# Mutating a minibinder against a Bacteroidota histidyl-tRNA synthetase

The target is histidyl-tRNA synthetase from Bacteroidota, possibly a single domain of it: MEYKRLSTEQFEALHQEFATFLAANSIDKKEWDQLKNQDSPQAENILDGFSDLVWNDVLSKNLFIEHLNPQHLFLFECLDEQMNLVLVKSEDKTKDFTSPDGFKWLEANLQSDSITLFQSQKKYQNRNHDIFDLIQKGARITEGTYFKSITSFLSNPS

The starting minibinder is: KLKVIIVNGDDDDEDEEELDLYEYFDETAEQESDFYERYKKAAEQQAILYAIALRRGLSLDELER

Computed backbone of the complex, before any changes:
């Protein structure tokens, strides 16, 4: 198994997709119930195979992932060959980046003395595993709104 | 005014100390241990929502409605 077995709740959310996966492997509902009831090694392999399929679908895409705390914005752009990282670090403890008001303040005050922006590019060691590791540490997939906003400002500072 | 620091991760210059923002993220996330399981669970859930969106031809916005 390459990544992580999906939880029961995650399988339930993907039940339509799992049924399609079983059908693509020529396994109908009755046959699947028998494989599970027999505690068959084949049943375990099917569960692991679907779990890795789901993770591979996600991880092979160009992604924006992010992690926010009150004083940091870690913004990742996950491309084919490299990852682009923007970090916004604040020393102003009165503003909380996890709140909408805190982010609005940040957009208007990127030039504040309390704000430092860091930019980095990193080549992957193993692309999909590197991204998986970040997600497992609490970086979540987004539409990239914060990353695009900050990088747009860096390209056209006022 | 605007402070921007460009970091070269594997650059072999004469500076003895190298800032690695990926490593800094790792350390920062680990220090948030009180809510670490919540962050991990939320990140996994968002990844699975993205998987559903991909297979059903939806965007994340369409699923989050």
């Amino acid at each position: 198994m390459e990544y992580k077995r999906l939880s029961t709740e995650q399988f339930e959310a993907l039940h339509q997709e799992f049924a399609t996966f079983l059908a693509a492997n020529s396994i109908d509902k009755k046959e699947w119930d028998q494989l599970k009831n027999q505690d068959s090694p084949q049943a375990e392999n099917i569960l692991d195979g679907f779990s890795d399929l789901v993770w591979n679908d996600v991880l092979s895409k160009n992604l924006f992932i992010e992690h926010l705390n009150p004083q940091h914005l870690f913004l990742f752009e996950c491309l084919d060959e490299q990852m682009n990282l923007v970090l916004v670090k604040s020393e102003d403890k009165t503003k909380d980046f996890t709140s909408p008001d805190g982010f609005k303040w940040l957009e208007a005050n990127l030039q504040s003395d309390s704000i430092t922006l860091f930019q980095s590019q990193k080549k992957y060691q193993n692309r999909n595993h590197d991204i998986f590791d970040l997600i497992q540490k609490g970086a979540r997939i987004t539409e990239g709104t914060y990353f695009k906003s900050i990088t747009s400002f860096l390209s056209n500072p006022s | 005014k605007l402070k921007v620091i460009i970091v070269n991760g594997d650059d072999d210059d004469e500076d003895e100390e190298e800032l690695d923002l990926y490593e800094y993220f790792d350390e920062t996330a680990e220090q948030e241990s009180d809510f670490y399981e919540r962050y991990k669970k939320a990140a996994e859930q968002q990844a699975i929502l993205y998987a559903i969106a991909l297979r059903r031809g939806l965007s994340l916005d369409e699923l989050e409605r």

All structures here are computed rather than measured, as is every verdict on whether a mutation helps, harms or preserves binding.

## Step 1: K3L and D61Q

Predicted affinity holds steady, so the starting design remains the current lead. On the binder's strand, Leu3 gives up the lysine's hydrogen bond to target Asp113 but keeps the backbone pairing with target Leu117. In the third helix, Gln61 removes a negative charge near target Glu143. The effects may be small, or may cancel.

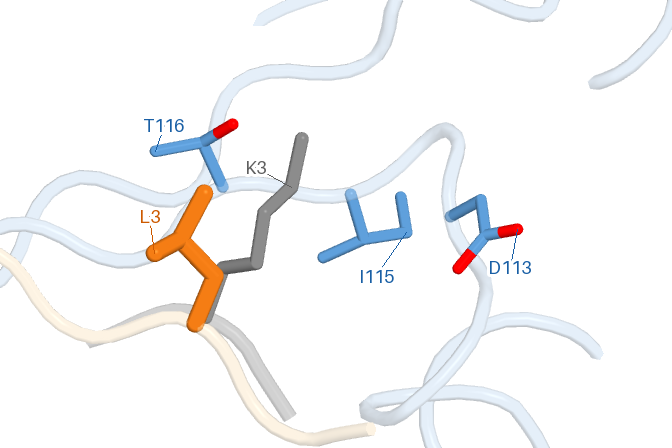
K3L near target Asp113 and Thr116, with the old side chain gray, the new one orange and target residues blue. In every panel, a dashed line is a polar contact in that particular model; some don't hold up in repeat predictions, and the text doesn't count them.

## Step 2: R55A and D61E

The modelled interface is about as good as before, and neither mutation is kept. Ala55, in the binder's second helix, still touches target Glu17 but loses the arginine's salt bridge to target Asp57, which therefore looks dispensable. Glu61 makes no lasting contact.

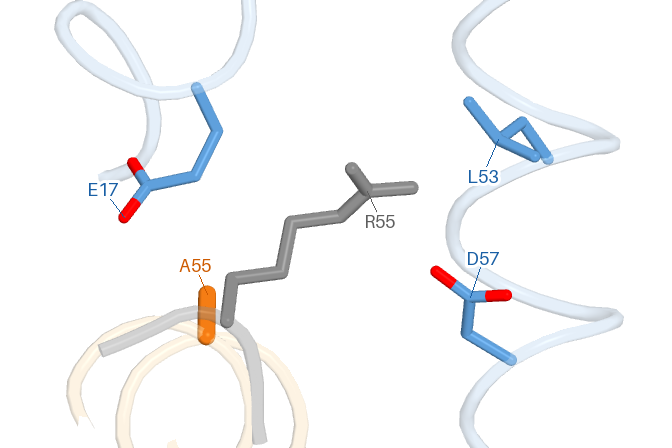
R55A beside target Glu17, Leu53 and Asp57.

## Step 3: K1G and K40R

Predicted binding is stronger, and this design becomes the current lead. Both lysines only grazed the target. Gly1 now makes a backbone hydrogen bond with target Gln111, while Arg40 in the second helix rests against target Gln136, despite the like charge of target Lys4 nearby. Either could account for the gain.

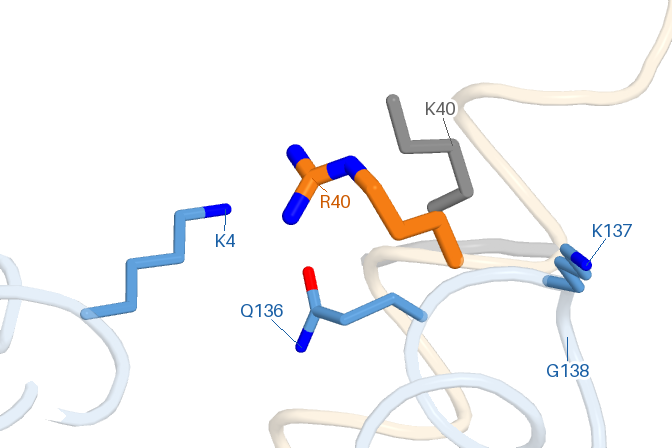
K40R with target Lys4, Gln136, Lys137 and Gly138.

## Step 4: E44Y and I48D

Predicted affinity decreases, so the pair is dropped. In the binder's second helix, Tyr44 keeps a hydrogen bond to target Gln136 but loses the salt bridge to Lys4 and the contact with Trp55. Asp48 hydrogen-bonds to target Gln10, yet leaves Leu14 and puts a charge against Trp55, probably a poor trade for a hydrophobic side chain.

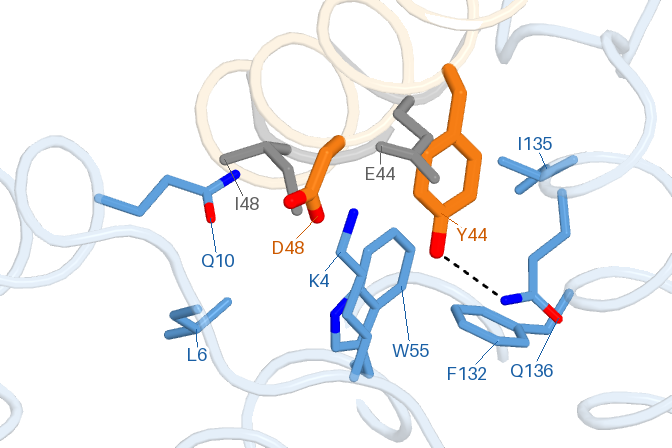
E44Y and I48D near target Lys4, Gln10, Trp55 and Gln136, with the old binder laid onto the new pose.

## Step 5: R40Y and A47I

By the model, this variant is far less likely to bind, and it is discarded. Tyr40 lies along target Gln136 to Gly138, and Ile47 reaches beyond target Trp55 to Val58 and Ile141. Between them, however, binder Ala43 loses touch with target Ile135 and Gly138. The added bulk may keep the second helix from seating closely.

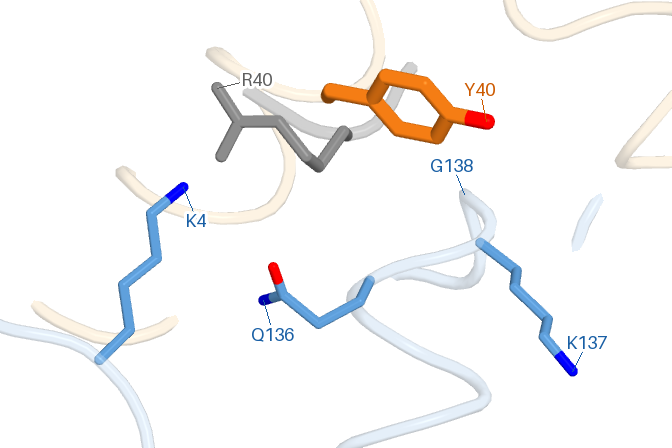
R40Y with target Lys4, Gln136, Lys137 and Gly138.

## Step 6: G1L and I5V

Predicted binding is essentially unchanged, and the current lead stays. Leu1 loses the backbone bond to target Gln111, suggesting that bond is not crucial. On the strand, the shorter Val5 lets go of target Thr116 but still touches Phe118 and pairs with the backbone of Leu117 and Gln119.

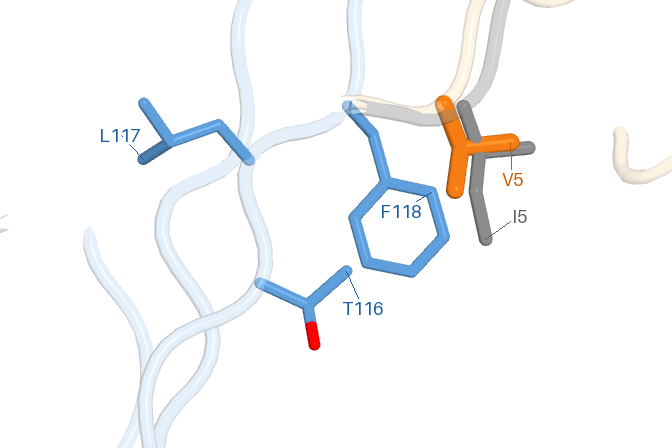
I5V against target Thr116, Leu117 and Phe118.

## Step 7: Y50M and R56H

The modelled interface deteriorates sharply, and both mutations are rejected. Tyr50, in the binder's second helix, spans target Val58, Lys61, Leu63 and Ile141, whereas methionine reaches only Ile141. His56 replaces the salt bridge to target Glu17 with a hydrogen bond and loses the bond to Ala13's backbone. Both losses plausibly matter.

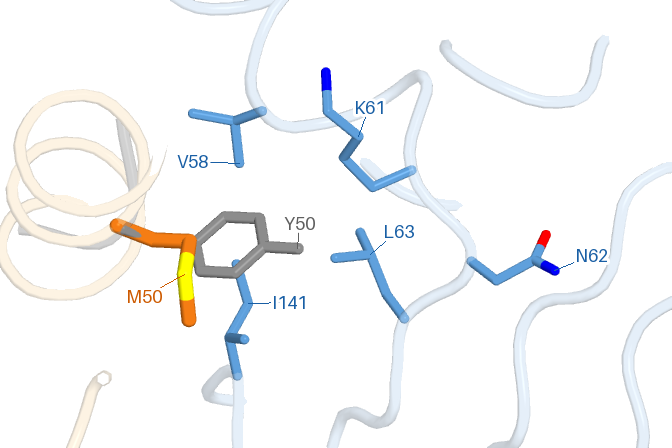
Y50M among target Val58, Lys61, Leu63 and Ile141.

## Step 8: L21P and Y22F

These mutations are expected to enhance affinity, and both join the current lead. Tyr22 touched target Met83 and Lys122; without the hydroxyl, Phe22 also reaches Phe76, Leu85, Ser120 and Gln121, apparently settling into a largely nonpolar patch. Pro21 keeps most of the leucine's contacts and may steady the start of the binder's first helix, where proline is often comfortable.

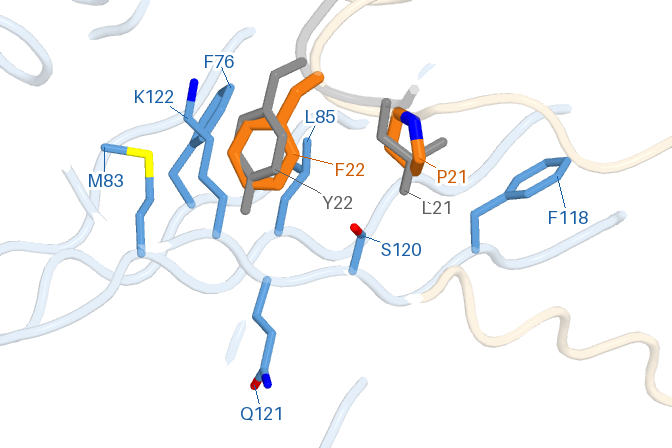
Y22F and L21P against target Phe76, Met83, Leu85, Phe118 and Lys122.

## Step 9: F25M and R56K

Predicted binding is weaker, so neither is retained. Met25, in the first helix, meets the same target residues as phenylalanine, but may fit less snugly against the rings of His67, Phe74 and Phe76. Lys56 keeps a positive charge yet only brushes target Glu17, losing the salt bridge and the bond to Ala13.

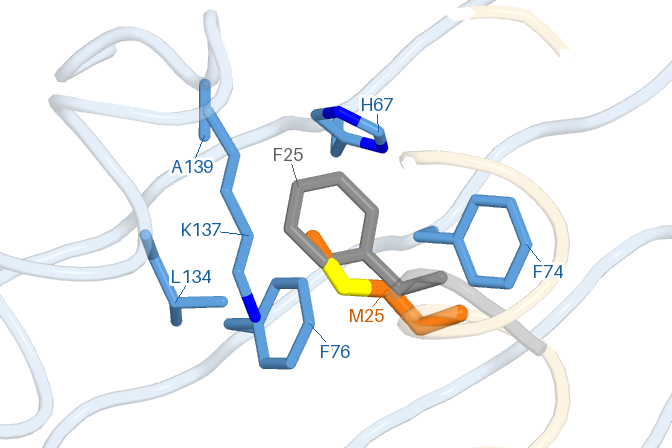
F25M beside target His67, Phe74, Phe76 and Leu134.

## Step 10: Y39N and E44I

Predicted affinity increases, making this the current lead. In the second helix, Asn39 touches target His67 as tyrosine did. Ile44 gives up the salt bridge to target Lys4 and the hydrogen bond to Gln136, keeping only Trp55, whose ring may prefer a nonpolar neighbor. Elsewhere, binder Glu30 gains a salt bridge to target Lys137.

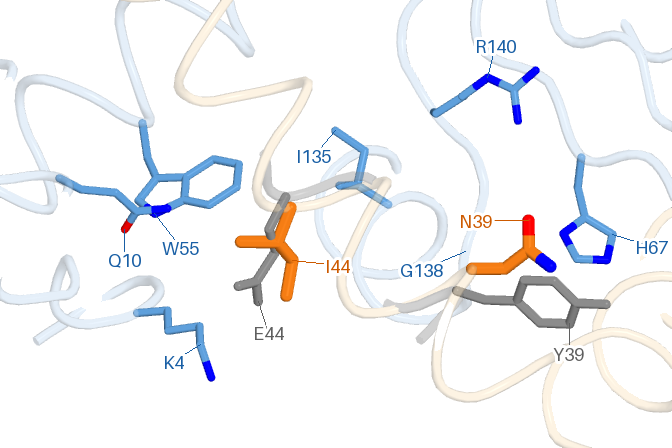
E44I and Y39N near target Lys4, Trp55 and His67.

## Step 11: V7Q and F25M

The model predicts much weaker binding, and the pair is set aside. Gln7, on the strand, still pairs with target Gln119 but loses the backbone bond to Ser120, while Met25 no longer reaches target Lys137. F25M has now appeared in two losing designs, which points toward the aromatic ring without isolating it.

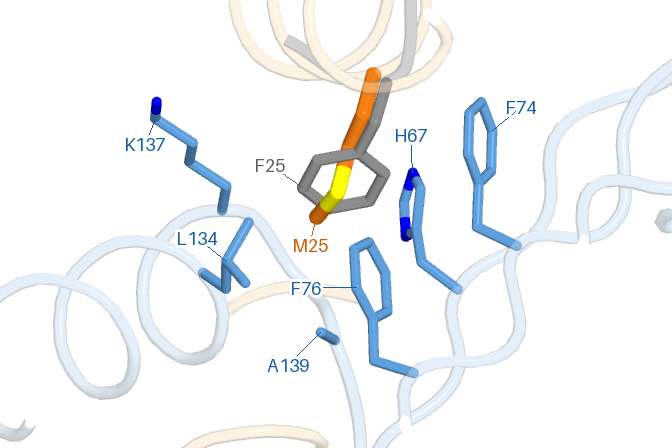
F25M with target Phe74, Phe76, Leu134 and Lys137.

## Step 12: K3H and A43I

Predicted affinity falls steeply, leaving the current lead in place. His3 loses target Asp113 and Thr116, though losing the Asp113 bond was tolerated in step 1. Ala43 nestles against target Ile135, Gly138, Ala139 and Arg140, and the larger isoleucine loses Ile135 and Ala139. It probably props the second helix away from this loop.

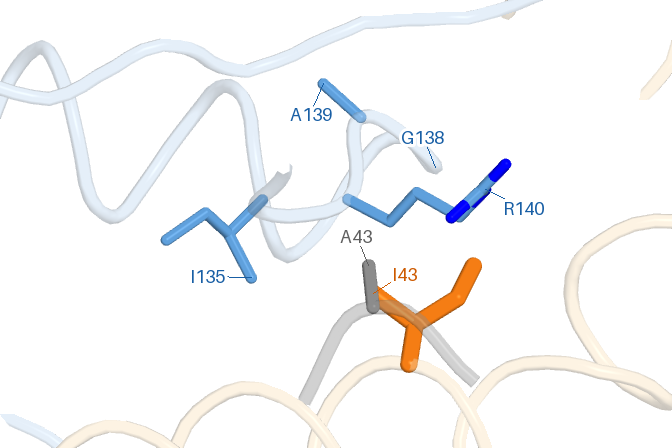
A43I against target Ile135, Gly138, Ala139 and Arg140.

## Step 13: F22Q and D26Y

The modelled interface deteriorates, so these are not adopted. Polar Gln22 abandons target Phe76, Met83 and Leu85, holding only Lys122. A helical turn later, Tyr26 swaps the salt bridge with target Lys137 for contact with Leu134 and Lys137, which does not appear to make up the loss.

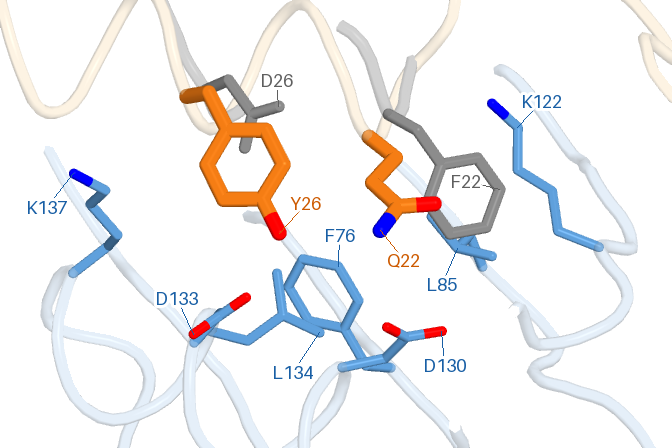
F22Q and D26Y near target Phe76, Leu85, Lys122, Leu134 and Lys137.

## Step 14: G1E and R56M

This pair is expected to reduce affinity greatly and is discarded. Glu1 loses the backbone bonds to target Gln111 and Asp113, while uncharged Met56 loses its hold on target Glu17 and Ala13. Since leucine was tolerated at position 1, Arg56 is the likelier loss, although glutamate's charge could also be unwelcome.

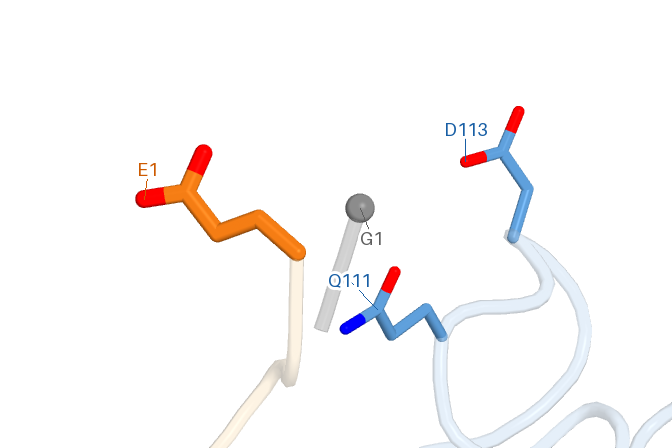
G1E near target Gln111 and Asp113.

## Step 15: V7W and A47Q

Predicted binding is far weaker, and the current lead stands. Trp7 preserves the strand's backbone bonds, so its contacts reveal no problem. Gln47 leaves target Trp55 and Ile135 for Arg140 and Ile141, hydrogen-bonding to the latter's backbone. As in step 5, the site may lack room for a larger side chain.

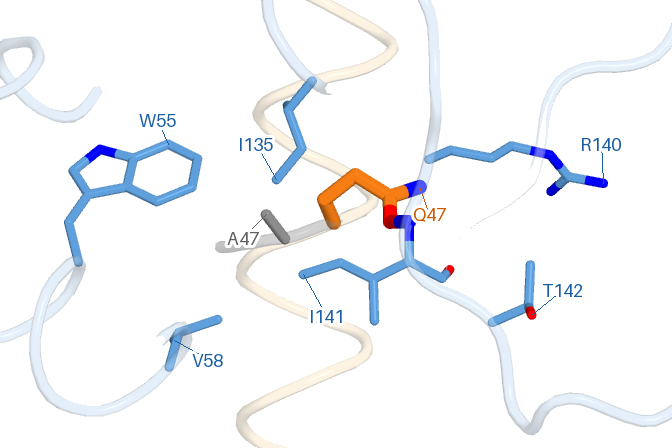
A47Q among target Trp55, Ile135, Arg140 and Ile141.

## Step 16: I5H and A43L

The design becomes much less likely to bind, by the model, and is dropped. His5 keeps the strand pairing and target Phe118 but loses Thr116, much as the tolerated valine did. Leu43 retains only target Gly138, again suggesting that the second helix needs something small here.

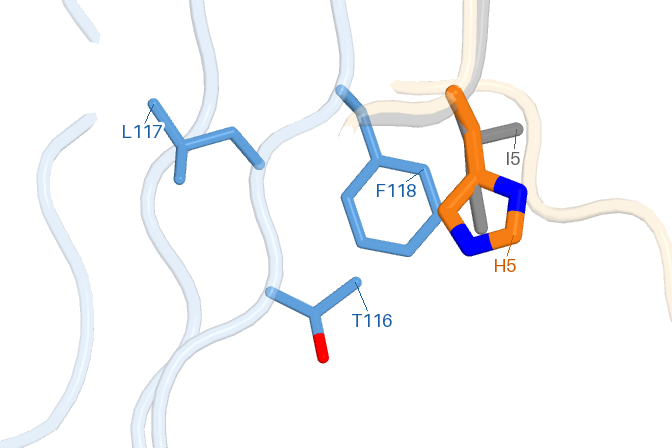
I5H with target Thr116, Leu117 and Phe118.

## Step 17: I5Y and L19M

Predicted affinity is about level, so nothing is carried forward. Tyr5 reproduces the isoleucine's contacts, including target Thr116 and Phe118, suggesting room for a ring. Met19, in the binder loop before the first helix, loses target Lys89 but keeps Leu87 and Phe118.

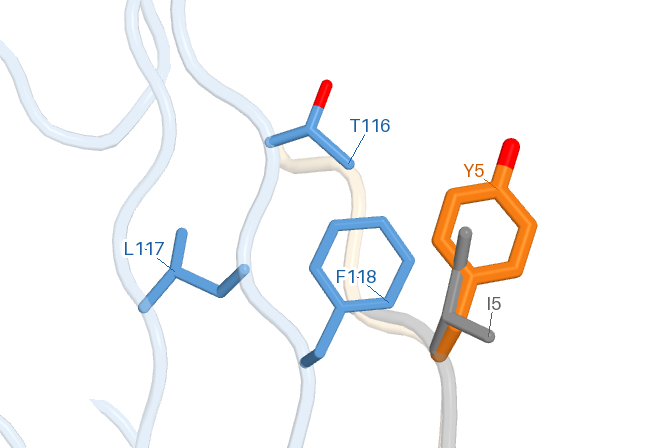
I5Y over target Thr116, Leu117 and Phe118.

## Step 18: F22W and E30K

Predicted binding weakens, and both are left behind. Trp22 keeps the phenylalanine's contacts and adds a hydrogen bond to target Ser120. Lys30, also in the first helix, reverses a charge and loses the salt bridge to target Lys137. That is the more visible cost, though tryptophan's bulk could contribute.

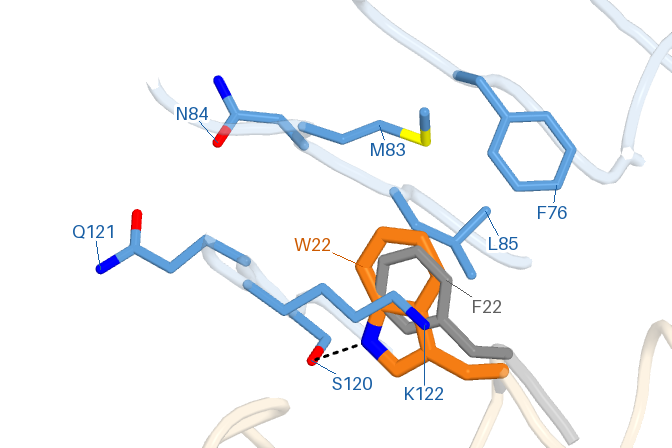
F22W among target Phe76, Met83, Leu85 and Ser120.

## Step 19: I6T and I44E

Predicted affinity decreases, and the current lead is retained. Strand position 6 hardly meets target Gln119 with either side chain. Glu44 restores the salt bridge to target Lys4 and the hydrogen bond to Gln136, yet the design fares worse. This agrees with step 10, although the binder's N-terminus also loses contacts and I6T may share the blame.

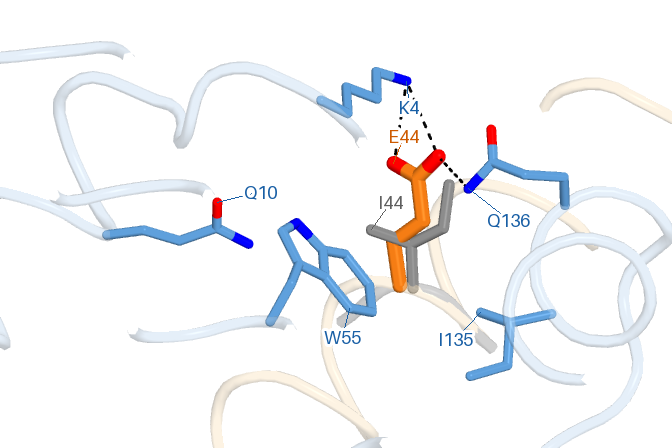
I44E with target Lys4, Trp55 and Gln136.

## What this target wants from a binder

The best design is the one from step 10, carrying K1G, L21P, Y22F, Y39N, K40R and E44I. It has a confidently modelled interface and is predicted to bind far better than the start.

Its sequence is: GLKVIIVNGDDDDEDEEELDPFEYFDETAEQESDFYERNRKAAIQQAILYAIALRRGLSLDELER

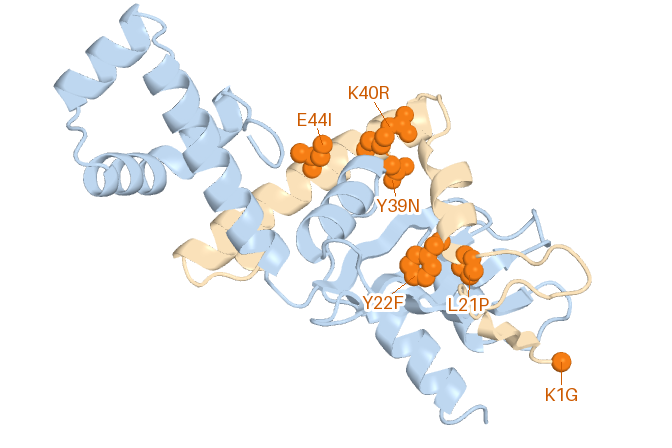
The final complex, with the target pale blue, the binder pale orange and side chains that differ from the start as orange spheres.

Because mutations came in pairs, preferences at single positions are inferences. The predictions favor a binder strand whose backbone, at positions 3, 5 and 7, pairs with target Leu117 and Gln119. Its side chains have some freedom: position 5 accepts isoleucine, valine or tyrosine, though both replacements of Val7 came in much poorer designs.

In the binder's first helix, they favor Pro21 with phenylalanines at 22 and 25, covering the target's hydrophobic sheet around Phe74, Phe76 and Leu85. Acidic residues at 26 and 30 complement target Lys137.

In the second helix, they favor small alanines at 43 and 47, nonpolar Ile44 and Ile48 by target Trp55, Tyr50's broad ring against target Val58, Leu63 and Ile141, and Arg56 paired with target Glu17. Binder positions 55 and 61 appear forgiving.

The changes to avoid, by these predictions, are added bulk at 43 or 47, loss of the rings at 22, 25 or 50, a positive charge at 30, and replacement of Arg56. An extra hydrogen bond or salt bridge does not by itself promise stronger predicted binding.